# Editing a minibinder against a universal stress protein

The target, a universal stress protein: MYKHLLVAVDGSLLSESAFKRALVFAKEMGATITLIRAIPEDHLLVYQAEMLGTTQAHHTDQARKNAQTYLDNLEMEARHALVPCNAVVTVNDHPHEAIVEAAQNQGCDLIVMGSHGRHGMTGFLLGSETQRVLARTRLPVLVYR

The starting minibinder: PEPLIVVKTFEEAMEMIKHPLPKHELISEELYSKTENIERYKLIYYSEELGDEATVYVTVNKLMQ

Every structure and outcome described here was computed, and none rests on a binding measurement.

1. E2D/L4E/E12D came out behind the starting design in the prediction. Binder Leu4, in the first strand, had rested against target Leu126 and Val143 and shared a backbone hydrogen bond with Val143, while binder Glu2 and Glu12 only grazed target Arg145 and Tyr2, respectively. The variant could not be placed reliably on the target. A carboxylate among nonpolar side chains was a plausible cause, though the edits were not tested separately.

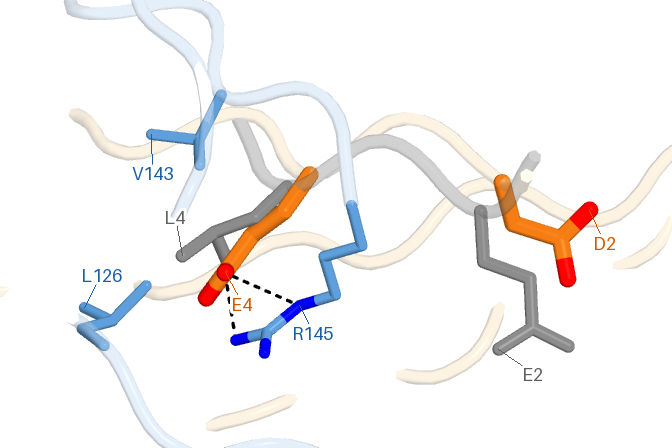
L4E and E2D beside target Leu126, Val143 and Arg145, with old side chains gray, new ones orange and target residues blue. These views use one predicted model apiece and draw its polar contacts as dashes; the text goes by what most predictions agree on, which may be fewer bonds.

2. E2K/Y57K/M64Q fell far behind the starting design. Binder Glu2 and Tyr57 had both brushed target Arg145, and binder Met64 had lightly touched the target stretch from Thr137 to Pro140. No dependable complex emerged. Two new lysines near an arginine may have been repelled by it.

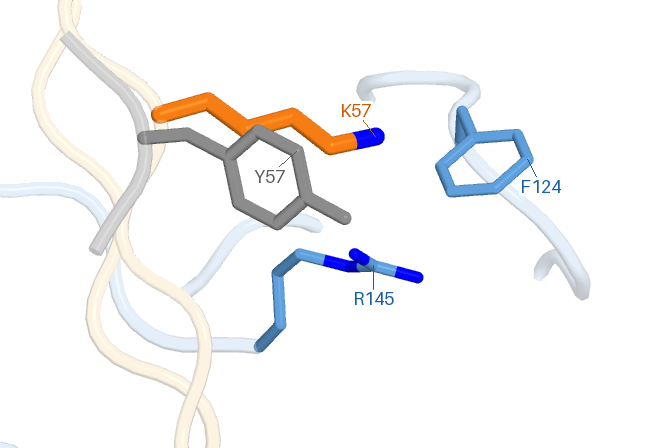
Y57K near target Phe124 and Arg145.

3. With L4W/M16V, the prediction was far behind that for the starting design. Binder Met16, in the first helix, had reached target Tyr2, Phe25 and Leu142, complementing the strand contacts of Leu4. The variant's position was uncertain. Tryptophan may have been too bulky for the leucine's site, or valine too short to replace methionine.

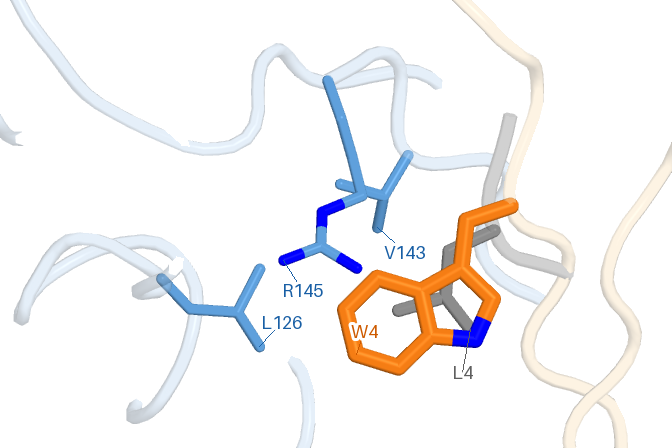
L4W with target Leu126, Val143 and Arg145.

4. P1Y/P3W/Y57Q finished far behind the starting design. Binder Pro1 had lain against target Arg21, and Pro3 against target Tyr144. With large aromatic rings at both positions and none at position 57, the binder found no convincing placement. Crowding at the start of the strand was one possible explanation.

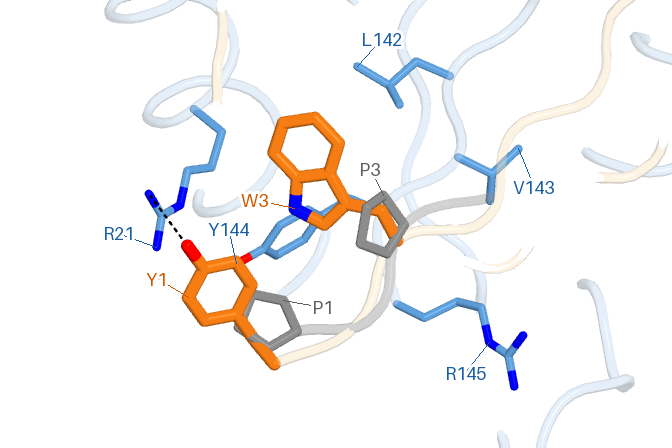
P3W and P1Y with target Arg21 and the segment from Leu142 to Arg145.

5. P1M/P3I/E15K came out far ahead of the starting design and became the best design so far. Binder Ile3 kept the packing against target Tyr144, Lys15 met target Met1 where glutamate had lacked a steady partner, and the binder's new Met1 only skimmed target Arg21. Unedited residues gained too: binder Glu2 formed a backbone hydrogen bond and a salt bridge with target Arg145, and Glu12 a hydrogen bond to target Tyr2. Proline restricts the backbone, so its removal may have let the strand pair further along the target. All three edits were carried forward together.

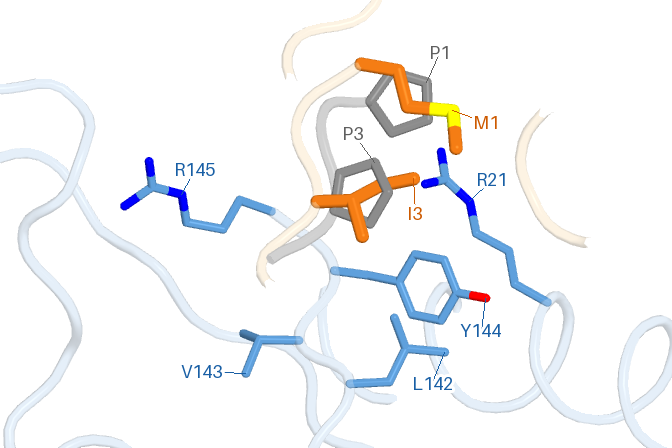
P3I and P1M beside target Arg21, Tyr144 and Arg145.

6. I3P/K15E/T35E landed far behind the best design so far. It undid the edits that had set binder Ile3 against target Tyr144 and Lys15 against target Met1, and altered a loop threonine with no lasting target contact. No reliable arrangement was predicted. This suggested that Ile3, Lys15 or both mattered, although T35E could not be ruled out.

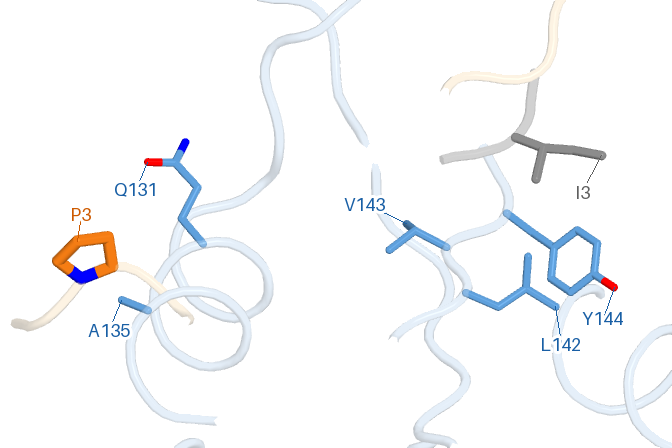
I3P, laid onto the earlier design's pose, near target Leu142, Val143 and Tyr144.

7. The prediction put L4M/V6L/V7L far behind the best design so far. Binder Leu4 had contacted target Phe124, Leu126 and Val143. Binder Val6 had met target Leu134 and bonded through its backbone to Val141, while Val7 grazed target Tyr2 and Pro140. Although every replacement was hydrophobic, the complex became uncertain. Shape may have mattered, since β-branched valine suits a strand better than the longer leucine does.

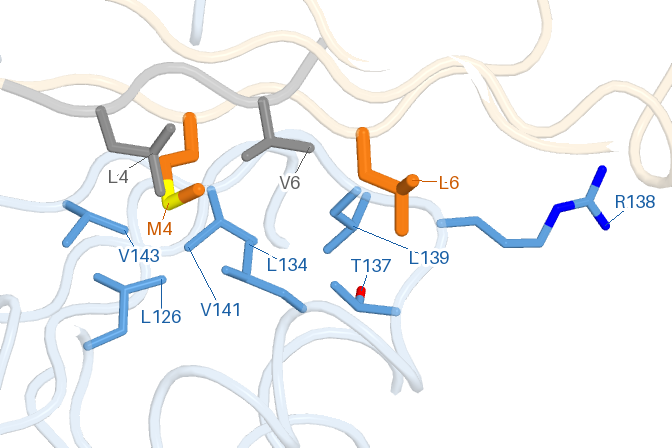
L4M and V6L among target Leu126, Leu134, Val141 and Val143.

8. M16I/R40K ended far behind the best design so far. The variant had no trustworthy placement. Binder Arg40 had made no steady target contact, so suspicion fell on the loss of Met16, whose flexible, unbranched chain may have fitted among target Tyr2, Phe25 and Leu142 in a way that isoleucine could not.

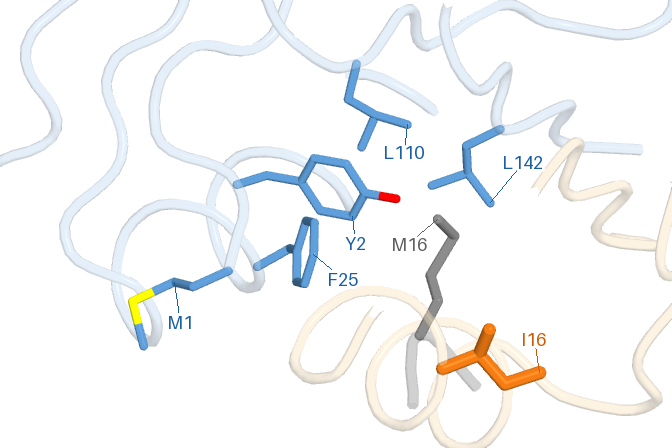
M16I facing target Tyr2, Phe25 and Leu142.

9. R40Y/Q65K came out behind the best design so far. Neither arginine nor tyrosine at binder position 40 engaged the target steadily. Binder Lys65 kept the glutamine's backbone hydrogen bond with target Arg138 and added packing against it. Like charges were now neighbors, but the contacts did not clearly explain the setback.

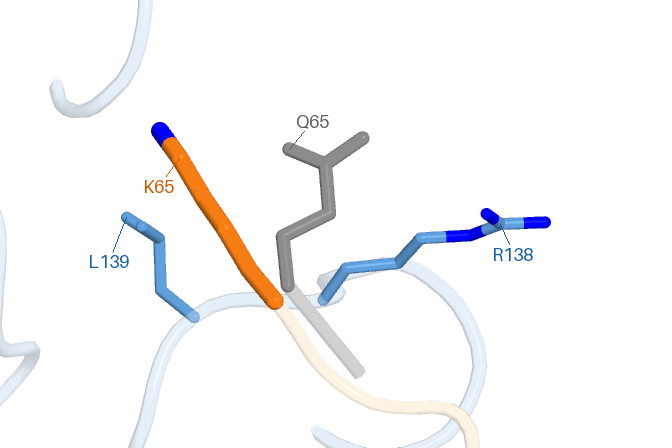
Q65K next to target Arg138 and Leu139.

10. M1D/M16Y trailed far behind the best design so far. Binder Met1 had made only glancing contact with target Arg21, whereas Met16 had been lodged against target Tyr2, Phe25 and Leu142. The binder could no longer be positioned with confidence. A rigid ring with a polar tip may have fitted that cluster poorly, though the aspartate could also have contributed.

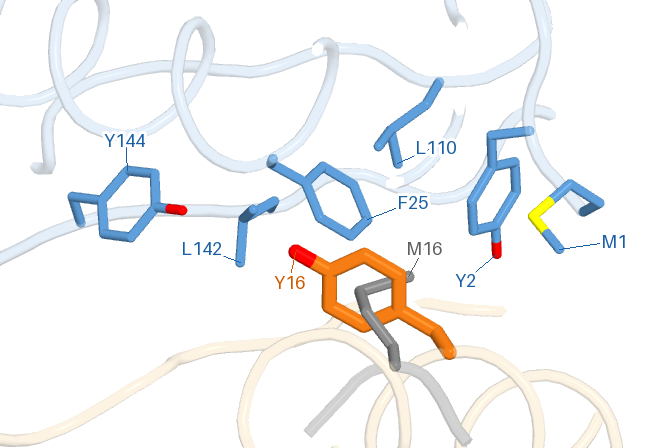
M16Y among target Tyr2, Phe25, Leu110 and Leu142.

11. For I5W/M16I, the result was far behind the best design so far. Binder Ile5 had only brushed target Val141 and Leu142, and without a credible complex the tryptophan's contacts were unknown. M16I had now appeared in two poor variants, which strengthened the case for methionine without isolating it.

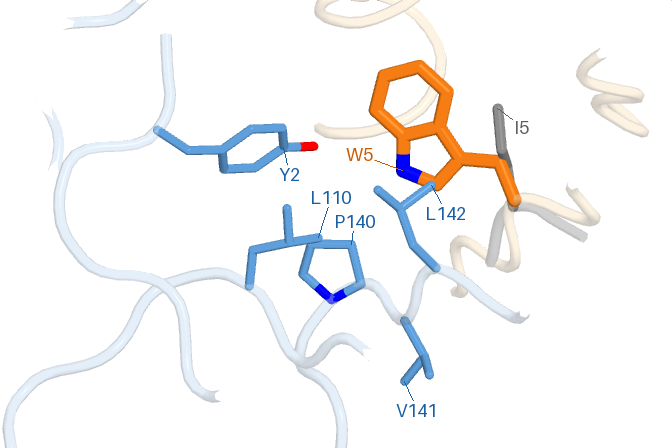
I5W near target Tyr2, Val141 and Leu142.

12. I5L/Q65V dropped far behind the best design so far. Binder Leu5 packed against target Leu142, which isoleucine had merely grazed, while binder Met16 lost its contact with that residue. Binder Val65 gave up the backbone hydrogen bond with target Arg138. New packing of binder Glu2 on target Phe124, and of Glu12 on target Tyr2, did not compensate. Leu5 may have displaced Met16 from a more useful contact.

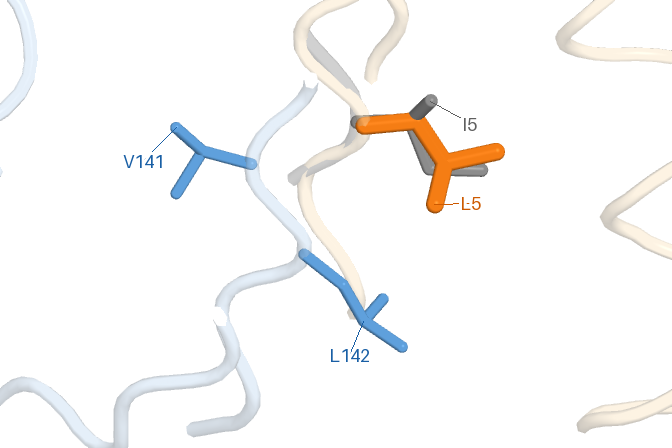
I5L alongside target Val141 and Leu142.

13. I3L/H19Y came out about level with the best design so far and was not kept. Binder Leu3 reached target Leu142 as well as Tyr144. Binder His19 had leaned on target Phe25 and hydrogen-bonded to Glu28; tyrosine lacked that bond but spread across target Met1, Phe25, Glu28 and Met29. The backbone bond between binder Gln65 and target Arg138 also disappeared. Broader packing thus brought no net predicted gain.

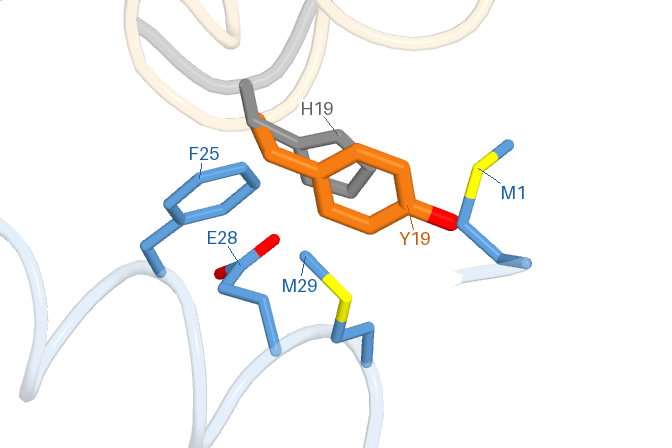
H19Y with target Met1, Phe25, Glu28 and Met29.

14. M16E/Y57R placed far behind the best design so far. Binder Met16 had occupied its hydrophobic cluster, and Tyr57 had lain against target Gly123 and Phe124. With both made charged, no well-defined complex was predicted. Either edit could have incurred the cost of stripping water from a charge at a largely nonpolar surface.

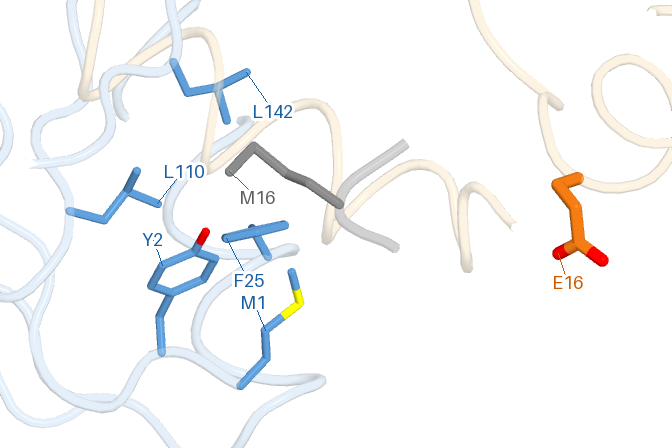
M16E, laid onto the earlier design's pose, near target Tyr2, Phe25 and Leu142.

15. P20L/Y32K moved far ahead in the prediction and became the best design so far, with both edits carried forward. Binder Pro20 had scarcely reached target Phe25 and Tyr144, whereas leucine settled against Phe25 and Leu142. Binder Ile3 also gained target Leu142, and Lys32 lost the tyrosine's faint contact with target Phe124. Fuller hydrophobic packing by Leu20 was the likelier cause, though it was not tested alone. The hydrogen bonds from binder His19 to target Glu28 and from binder Gln65 to target Arg138 vanished, suggesting that neither was essential.

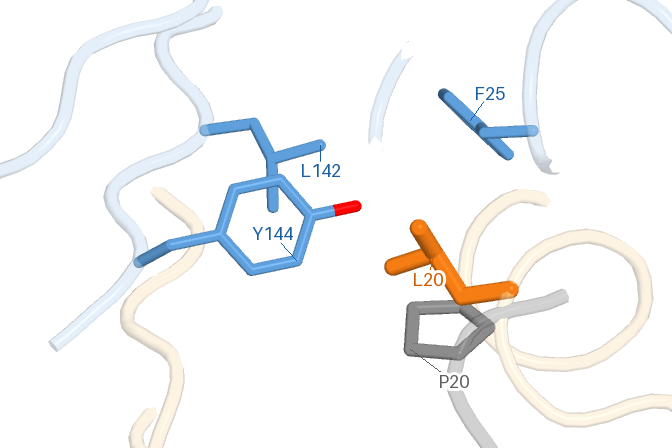
P20L beside target Phe25, Leu142 and Tyr144.

16. E2D/L4M finished roughly even with the best design so far and was not adopted. Binder Asp2 kept the packing and backbone bond with target Arg145 and touched Phe124, but lacked the glutamate's salt bridge to Arg145 and hydrogen bond to target His119. Binder Met4 still met target Phe124 and Leu126, holding Val143 only by the backbone bond. Target Leu142 exchanged binder Ile3 and Met16 for Ile5. The tolerance of L4M here pointed toward the valine edits as the trouble in variant 7, although the surrounding sequence differed.

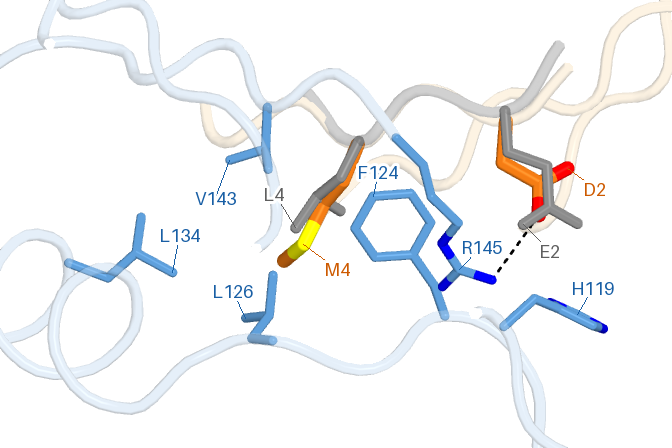
E2D and L4M with target His119, Phe124, Leu126, Val143 and Arg145.

17. L4E/I5Y/H19F came out far behind the best design so far. Binder Glu4 retained the backbone bond with target Val143 but traded leucine's nonpolar contacts for a salt bridge with Arg145. Binder Glu2 lost its own bridge to that arginine and its bond to target His119. Binder Tyr5 gained packing on target Tyr2 and Leu142 and a hydrogen bond to Tyr2, while Phe19 kept only target Phe25, losing Met1, Glu28 and Met29. The salt bridge had apparently just changed hands, and the packing lost at positions 4 and 19 probably outweighed the gains.

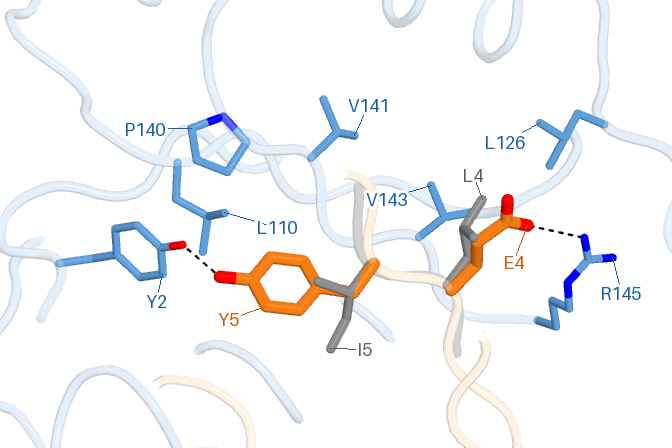
L4E and I5Y near target Tyr2, Leu126, Val143 and Arg145.

The best design overall was variant 15, which carried P1M/P3I/E15K/P20L/Y32K and stood far ahead of the start, with a confidently predicted interface.

Its sequence: MEILIVVKTFEEAMKMIKHLLPKHELISEELKSKTENIERYKLIYYSEELGDEATVYVTVNKLMQ

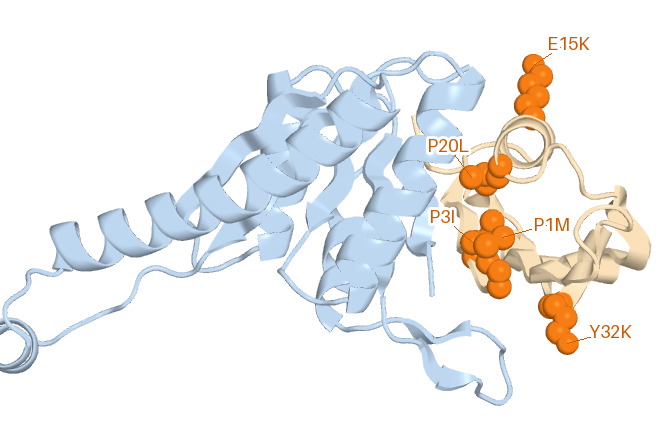
The whole final complex, with the target pale blue, the binder pale orange and side chains that differ from the start as orange spheres.

The predictions favored a binder strand paired with the target backbone, with binder positions 2, 4 and 6 bonded to target Arg145, Val143 and Val141. That strand did best with an acidic residue at 2, isoleucine or leucine at 3, leucine or methionine at 4, and the original Ile5, Val6 and Val7.

On the binder helix, they favored methionine at 16 and leucine at 20 against target Phe25 and Leu142. Binder Glu12, Lys15 and His19 covered the target's first two residues, and tyrosine was tolerated at 19. Further contacts came from binder Tyr57 on target Phe124, and from binder Leu63 and Met64 at the target's Arg138 loop.

Because edits always came in groups, the features to avoid remained inferences: proline at 3 or 20, tryptophan in the first strand, charge at 4 or 57, and replacement of Met16. Added contacts alone did not ensure better predicted binding, and the designs that advanced extended the interface while preserving its hydrophobic center.